# Minibinder variants against Treponema pallidum ribulose-phosphate 3-epimerase

The target is ribulose-phosphate 3-epimerase from Treponema pallidum, an enzyme of the pentose phosphate pathway. The site is a patch of loops and neighbouring helix and strand residues, where charged side chains lie beside a few hydrophobic ones.

Target sequence: MERSFTLAPSLLSADFSALDRALVYLEAHGAQWVHLDVMDGHFVPNLTFGAPVLRCLRSKTHLPFDVHLMVSRPADLIEDFVQAGADFLTFHIEAEVHAHRLIHAIRGRGVKVGISLVPSTPVAALSEVLPFVDLVLVMTVNPGFSGQQMIAHCLSKVSALVQMRTERGYSYMISVDGGIDCRTLPQALDAGADVIVSGSAFFSGTLRSLLCKDSSGA

Starting minibinder, 81 residues: HPLIEALFRAVGDPAEVVRLATALQARLRAEIPPGDRNDEFVLEIHADRVRNADSREDARQNIRFFEYWLGRSQARRRRRR

This is the structural model for those sequences.
Amino acid sequence: MERSFTLAPSLLSADFSALDRALVYLEAHGAQWVHLDVMDGHFVPNLTFGAPVLRCLRSKTHLPFDVHLMVSRPADLIEDFVQAGADFLTFHIEAEVHAHRLIHAIRGRGVKVGISLVPSTPVAALSEVLPFVDLVLVMTVNPGFSGQQMIAHCLSKVSALVQMRTERGYSYMISVDGGIDCRTLPQALDAGADVIVSGSAFFSGTLRSLLCKDSSGA
Amino acid sequence: HPLIEALFRAVGDPAEVVRLATALQARLRAEIPPGDRNDEFVLEIHADRVRNADSREDARQNIRFFEYWLGRSQARRRRRR
């Protein structure tokens, strides 16, 4: 495994009573971004946290905040998360009929913008907005819970996004989230993923042996 | 880095902080290999945090974070050789 990638561990798998300690663990174990899964109980059948938690964490780490909005009304939350220190703000194409407008609103605040899609949504749904985003998040599980197995078919979307980026001269990074462990990480990287979101495998340490090899134990 | 040291000295002068952070960003951007999109984005993020700090304390913290990230980014690049 010689491919360089950005590691973005998800706090969804952390101990929510001790998130400051989780950030220390992330920095000690090769994290480059902090992935923040925001769930509202409507877009997905789970509820996590919002901007107040990010405000508590912002000063605890230098790492970029990679905010993933799994919410039914993302436009209502942009200001709160920008003020809380989001560095990337990603919303689901399935949640916003005026995605072009929302992308430009986020960019206008000086925050990097991401667009995400669930397993059932084809890459074609993103065609008109891809020139304007900094990040595309391909869900490789149905969102809402940690610890699921990767849906390998979703990696074809990563390959398609790589091809479209190359052919059209776009600049977005491609992130994958869901079921990434020692077996599936090479598959995601071979498909062309730039950013790897990992939750339970990262915190349990099973992903660490592969990361240690890649970083040469520096 | 001399510009990091200059930033710490300039904390009480927001206009000088903006000028120095912009100069530092430009110098470091030239050192990032083409196609290293993560470092391109993260460099911009750190420079923006420094420029947009709301207080002296926030500015110092953001400069500290920028310096820390820079050291780790440079170490990662050396290891990939």
């Amino acid at each position: 495994m010689e491919r360089s990638f950005t590691l973005a561990p998800s706090l969804l798998s952390a101990d929510f009573s001790a998130l400051d300690r989780a950030l220390v663990y992330l920095e000690a174990h090769g994290a480059q971004w902090v992935h923040l899964d925001v769930m509202d109980g409507h877009f997905v059948p789970n509820l996590t946290f919002g901007a107040p938690v990010l405000r508590c964490l912002r000063s605890k780490t230098h790492l970029p905040f990679d905010v993933h909005l799994m919410v039914s009304r993302p436009a209502d939350l942009i200001e709160d998360f920008v003020q809380a220190g989001a560095d990337f703000l990603t919303f689901h194409i399935e949640a916003e009929v005026h995605a072009h407008r929302l992308i430009h609103a986020i960019r206008g605040r000086g925050v990097k913008v991401g667009i995400s899609l669930v397993p059932s949504t084809p890459v074609a749904a993103l065609s008109e907005v891809l020139p304007f985003v900094d990040l595309v998040l391909v869900m490789t599980v149905n969102p809402g819970f940690s610890g699921q197995q990767m849906i390998a078919h979703c990696l074809s979307k990563v390959s398609a996004l790589v091809q479209m980026r190359t052919e059209r001269g776009y600049s977005y990074m491609i992130s994958v989230d869901g079921g990434i462990d020692c077996r599936t990480l090479p598959q995601a990287l071979d498909a062309g993923a730039d950013v790897i979101v990992s939750g339970s495998a990262f915190f349990s340490g099973t992903l660490r042996s592969l990361l240690c090899k890649d970083s040469s134990g520096a | 880095h001399p510009l990091i040291e200059a930033l710490f000295r300039a904390v009480g002068d927001p206009a000088e902080v903006v000028r120095l952070a912009t100069a530092l960003q430009a110098r470091l951007r030239a050192e990032i290999p083409p196609g290293d999109r993560n470092d391109e984005f993260v460099l911009e993020i750190h420079a923006d945090r420094v420029r947009n700090a709301d207080s002296r304390e926030d500015a110092r913290q953001n400069i500290r974070f920028f310096e820390y990230w820079l050291g780790r980014s440079q170490a990662r690049r050396r290891r990939r050789r």

The binder meets the site with its third and fourth helices. Helix 3 lies across target Pro64, Asp87, Phe88, Lys112 and Met173, helix 4 runs past target Ser59 and Thr61, and both touch target Gln32 and His62. Every structure and outcome here comes from computation, with nothing measured. Each mutant is made from, and compared with, the working design, meaning the best one so far.

Mutant 1. Y68K replaces a helix 4 tyrosine that rests against target His62. The mutation is predicted to be slightly helpful and enters the working design. Lys68 still touches the histidine and adds a salt bridge to target Glu27, the likely source of the gain. Binder Arg72 also takes over from Trp69 against that histidine.

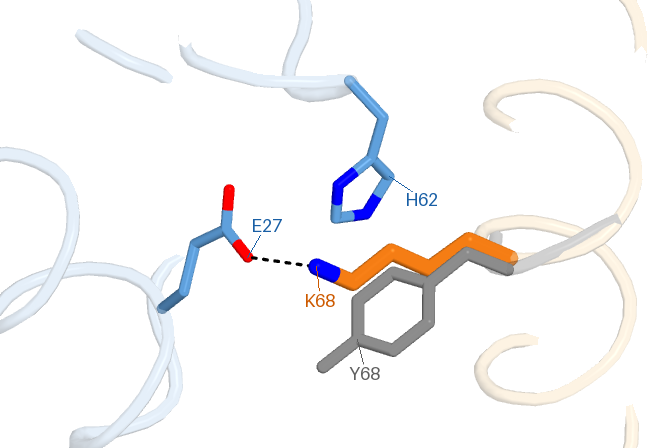
Y68K beside target Glu27 and His62, with the old side chain gray, the new one orange and target residues blue. Each close-up shows one of several predicted models, with close polar atoms joined by dashes; only those that persist from model to model count as bonds in the text.

Mutant 2. R72Y changes a helix 4 arginine that touches target His62 and engages target Glu27 by a salt bridge and a backbone hydrogen bond. It is predicted to be harmless, with no gain, and is not kept. Tyr72 retains only the histidine contact, suggesting that the links from here to the glutamate are dispensable.

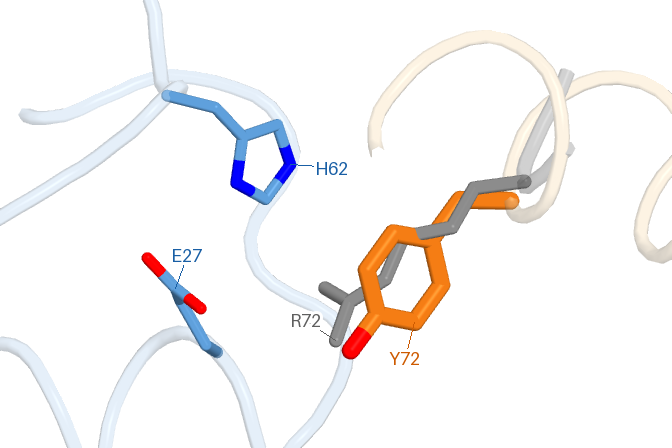
R72Y with target Glu27 and His62.

Mutant 3. R37N shortens a helix 3 arginine that lies against target Arg165, Ser171 and Met173 and hydrogen-bonds to the serine's backbone. Predicted to be harmful, it is dropped. Asn37 reaches only the methionine. The lost reach probably costs more than is gained by separating two positive charges.

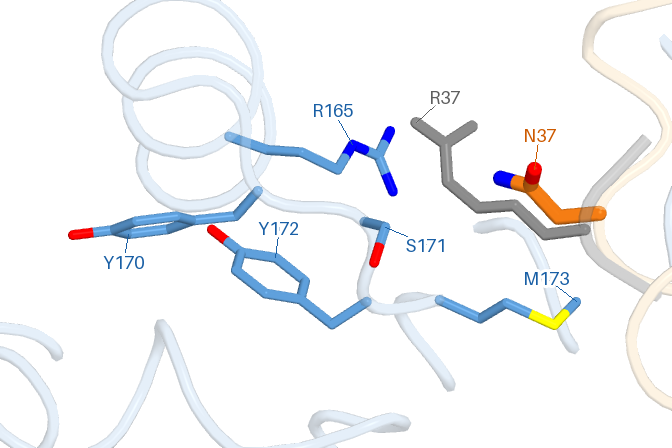
R37N with target Arg165, Ser171 and Met173.

Mutant 4. F65H alters the helix 4 ring that sits on target Ser59, Thr61 and His62. The prediction is slightly helpful, and the working design takes it on. His65 keeps the same partners, while binder Arg49 moves its backbone hydrogen bond from target His62 to Gly85. A more polar ring may suit this polar patch, though the contacts give no clear explanation.

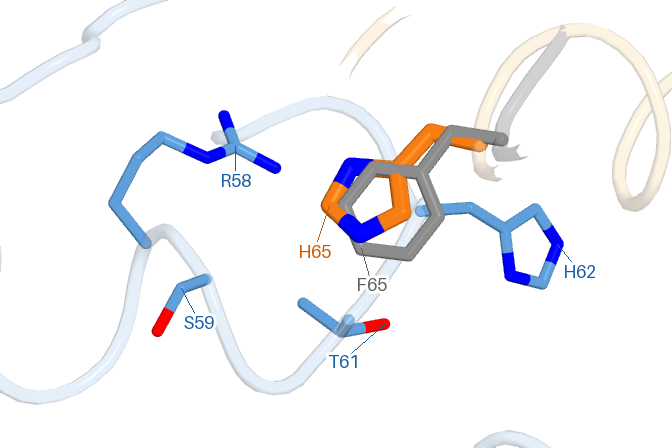
F65H with target Ser59, Thr61 and His62.

Mutant 5. R49E reverses the charge of a helix 3 arginine that forms a salt bridge with target Asp87, bonds to the backbone of target Gly85 and touches target Arg58. This is predicted to be very harmful and is discarded. The binder can no longer be placed reliably on the target, plausibly because the glutamate repels the aspartate that the arginine attracted.

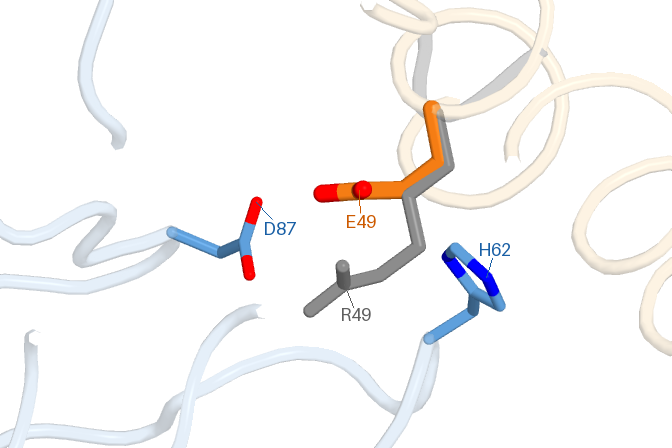
R49E with target His62 and Asp87, the previous binder superimposed on the mutant's pose.

Mutant 6. R80N replaces an arginine at the end of helix 4 that leans on target Ser4. The predicted effect is neutral, so the working design stands. Asn80 only grazes target Lys213, and the serine contact appears to matter little.

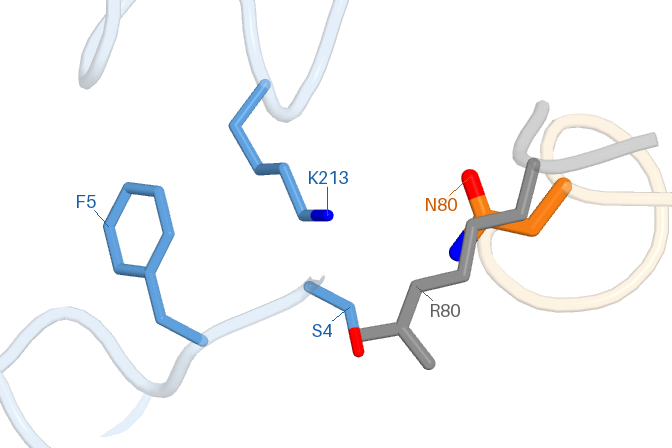
R80N with target Ser4, Phe5 and Lys213.

Mutant 7. R49K substitutes lysine for the arginine that meets target Arg58, Gly85 and Asp87. The swap is predicted to be harmless but no better, and is not adopted. Lys49 loses the glycine contact and keeps the salt bridge to the aspartate, which points to positive charge as the important feature.

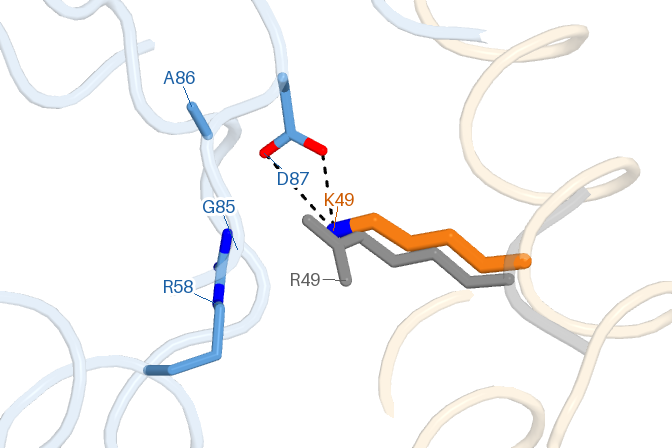
R49K with target Arg58, Gly85 and Asp87.

Mutant 8. R37M and R72K come together. Binder Arg37 touches target Arg165, Ser171 and Met173, and binder Arg72 touches target Glu27 and His62. The pair is predicted to be neutral and is set aside. Met37 stays on target Met173, and Lys72 on target His62. Since asparagine at 37 has the same partner and fares worse, a long, partly nonpolar chain may matter more there than charge.

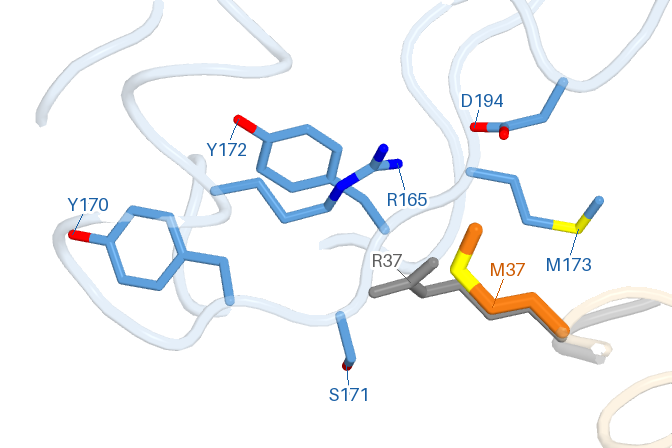
R37M with target Arg165, Ser171 and Met173.

Mutant 9. R81Q changes the binder's last residue, which has no stable contact with the target. It is predicted to make no real difference and is not retained. Gln81 finds no lasting partner either, as might be expected of a loose chain end.

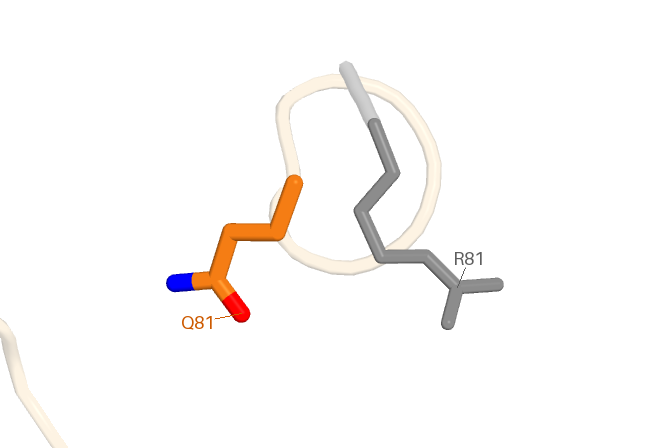
R81Q, with no target residue near enough to draw.

Mutant 10. F41I is combined with H65W. On helix 3, Phe41 covers target Phe88, Lys112, Asp134 and Met173, while binder His65 sits on target Ser59, Thr61 and His62. The combination is predicted to be harmless, without improving on the working design, which stays. Ile41 keeps all its partners but the aspartate, and Trp65 occupies the histidine's patch. Position 41 seems not to need a ring, and position 65 seems to have room for a larger one.

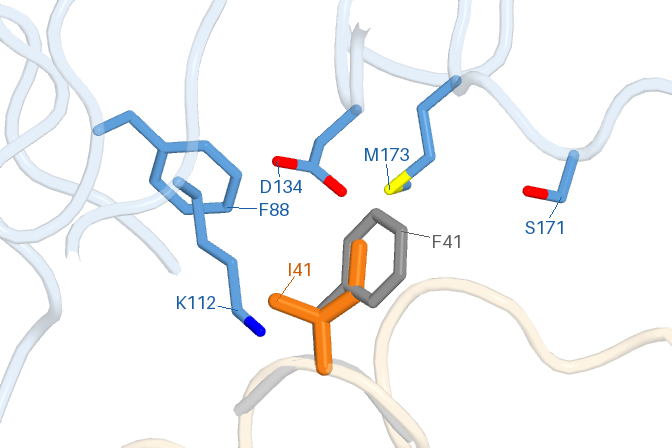
F41I with target Phe88, Lys112, Asp134 and Met173.

Mutant 11. H65Q puts a flexible amide in place of the ring lying on target Ser59, Thr61 and His62. The mutation is predicted to be very harmful and is rejected. Gln65 still touches target His62 and hydrogen-bonds to the backbones of target Arg58 and Thr61, but no longer lies against the serine and threonine. The new bonds apparently cannot replace a flat ring's packing.

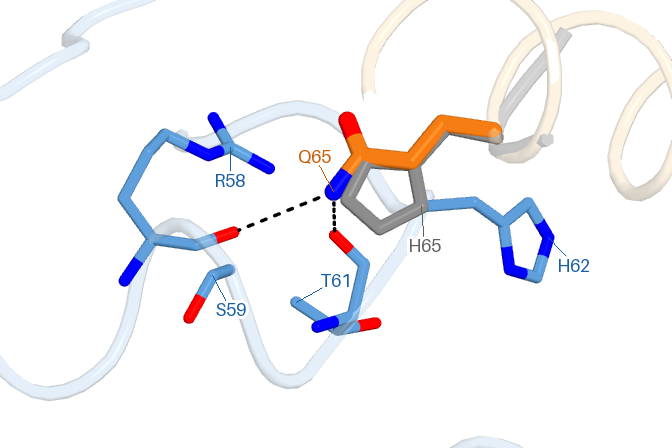
H65Q with target Arg58, Ser59, Thr61 and His62.

Mutant 12. R49Y exchanges the arginine at target Arg58, Gly85 and Asp87 for an aromatic residue. The prediction is strongly harmful, and the arginine stays. No dependable binding arrangement emerges for this mutant. Tyrosine is uncharged, so losing the salt bridge may be enough to upset the interface, although the ring's bulk could contribute.

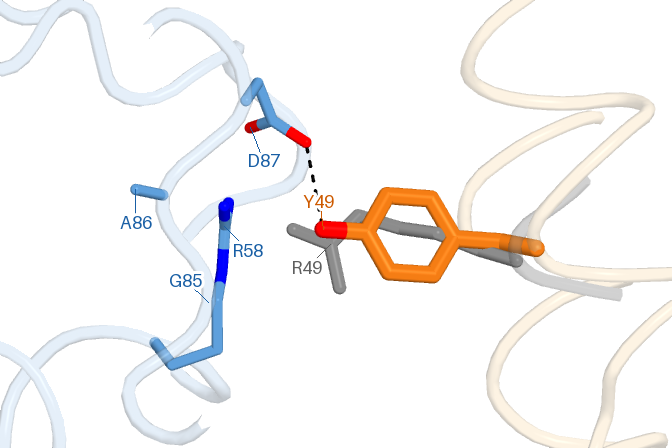
R49Y with target Arg58, Gly85 and Asp87.

Mutant 13. F41A trims the ring that covers target Phe88, Lys112, Asp134 and Met173, and R72E reverses the charge of a residue touching target His62 and the backbone of target Glu27. Together they are predicted to be helpful, and both join the working design. Ala41 touches only the lysine, while Glu72 stays against the histidine and now hydrogen-bonds to it. Binder Arg49 returns its backbone bond from target Gly85 to His62. Better bonding to that histidine or a closer seating of helix 3 could explain the gain, but neither mutation can be credited alone.

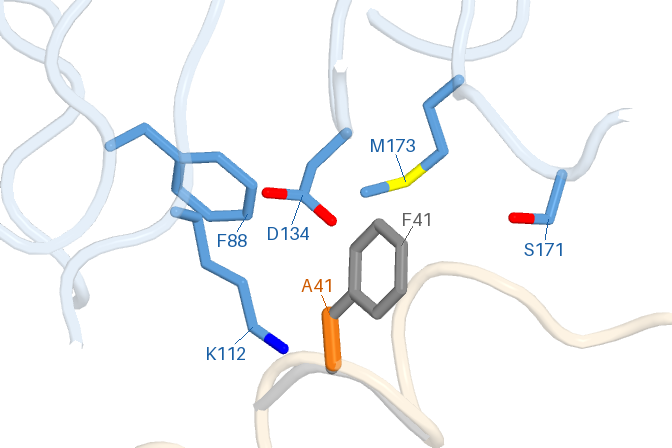
F41A with target Phe88, Lys112, Asp134 and Met173.

Mutant 14. A41M enlarges the alanine resting on target Lys112, and R80A removes a side chain that brushes target Glu2 and Ser4. The predicted result is neutral, and neither is kept. Met41 regains target Phe88, Asp134 and Met173, while Ala80 has no persistent partner. Filling the space at 41 seems to bring little, unless the two mutations offset each other.

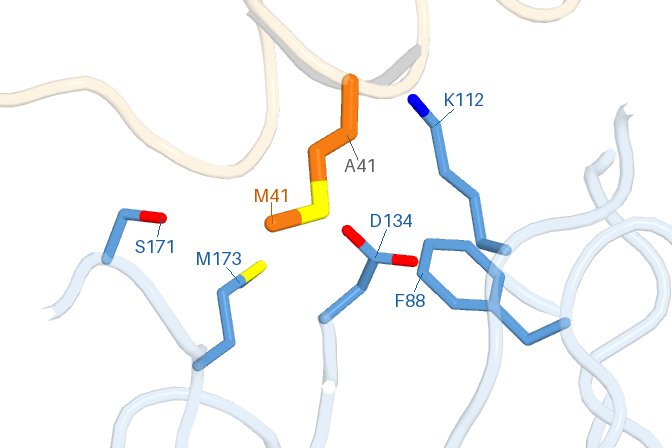
A41M with target Phe88, Lys112, Asp134 and Met173.

Mutant 15. W69A and R79Y both fall on helix 4, where Trp69 only skims target His62 and Arg79 makes no regular contact. This pair is predicted to be harmful and is left out. Ala69 and Tyr79 are just as marginal at the interface, so their contacts do not explain the loss. The tryptophan might support the binder's own fold, but either mutation could be responsible.

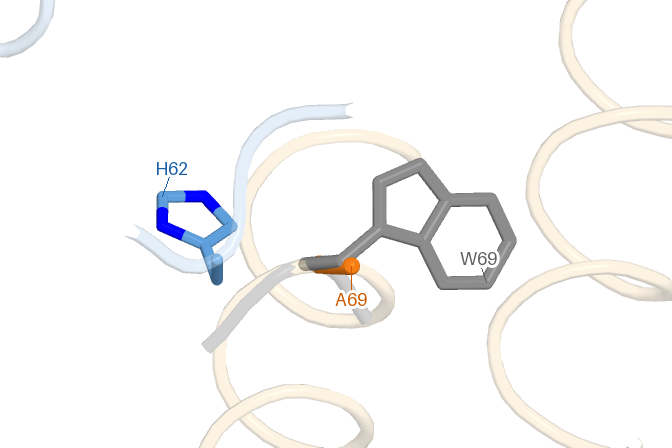
W69A with target His62.

Mutant 16. H65F restores the starting ring where His65 now touches target Ser59 and His62, and R80A removes the light contact with target Glu2 and Ser4. They are predicted to be harmless but bring no advantage, so the working design is unchanged. Phe65 adds target Thr61, Ala80 has no steady partner, and binder Gln61 loses target Ser59. These small shifts may balance.

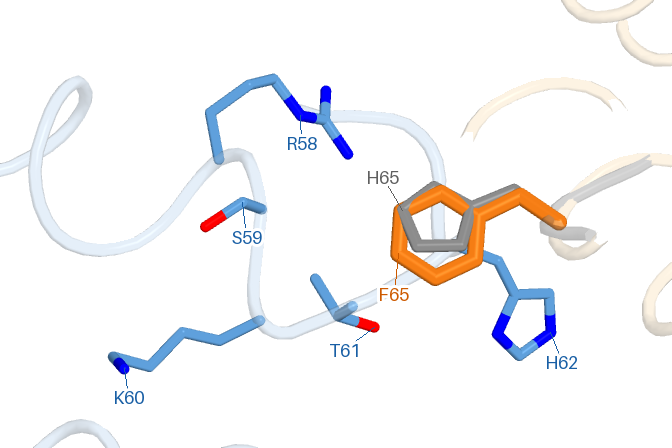
H65F with target Ser59, Thr61 and His62.

Mutant 17. H65F alone replaces the histidine on target Ser59 and His62. It is predicted to be neutral and is not carried forward. Phe65 again picks up target Thr61 as binder Gln61 leaves target Ser59. Histidine's earlier slight edge thus appears marginal, or dependent on the surrounding sequence.

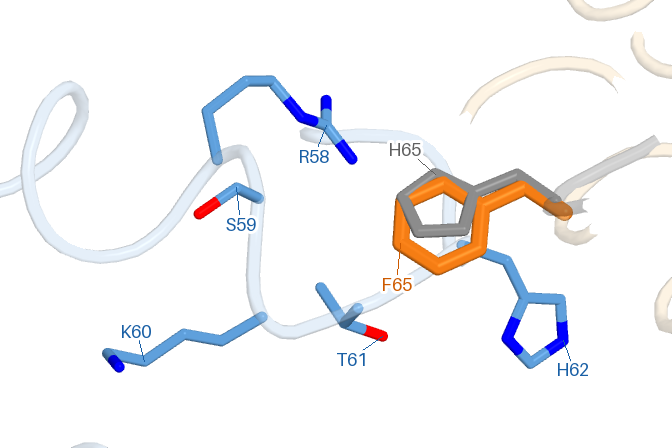
H65F with target Arg58, Ser59, Lys60, Thr61 and His62.

The best design overall is mutant 13, which carries F41A, F65H, Y68K and R72E. It is predicted to be far better than the start, and its interface is modelled with confidence.

Final sequence: HPLIEALFRAVGDPAEVVRLATALQARLRAEIPPGDRNDEAVLEIHADRVRNADSREDARQNIRHFEKWLGESQARRRRRR

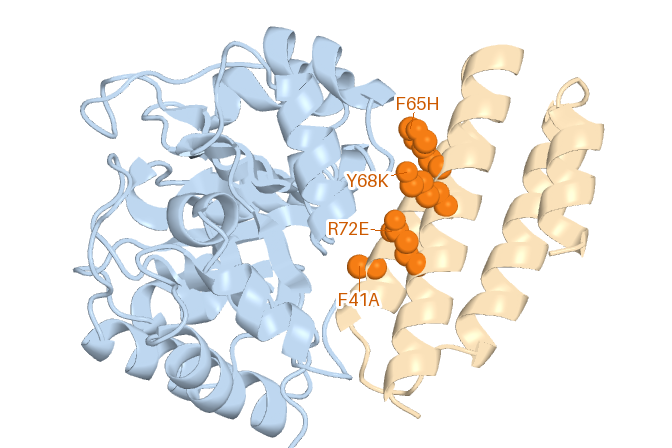
The final complex, with the target pale blue, the binder pale orange and side chains that differ from the start as orange spheres.

The predictions favor two features above all. One is a positive side chain at binder position 49, arginine or lysine, paired with target Asp87. The other is a ring at binder position 65 against target Ser59 and His62. Histidine and phenylalanine serve about equally there, and tryptophan is tolerated alongside F41I.

Around these, the predictions favor a long side chain at binder position 37 reaching target Met173 and, slightly, a lysine at 68 pairing with target Glu27. Binder Ala41 and Glu72 are favored as a pair, though both positions accept other residues. The final model also has binder Asn38 hydrogen-bonded to target Gln32 and Trp33, binder Glu44 paired with target Lys112, and binder Val42, Ile45 and His46 against target Pro64, Phe88 and His62 respectively. These positions are never varied, so their needs are untested.

The changes to avoid, by these predictions, are glutamate or tyrosine at binder position 49, glutamine in place of the ring at 65, asparagine at 37, and W69A together with R79Y. Extra bulk at 41 and changes at 80 and 81 show no predicted benefit.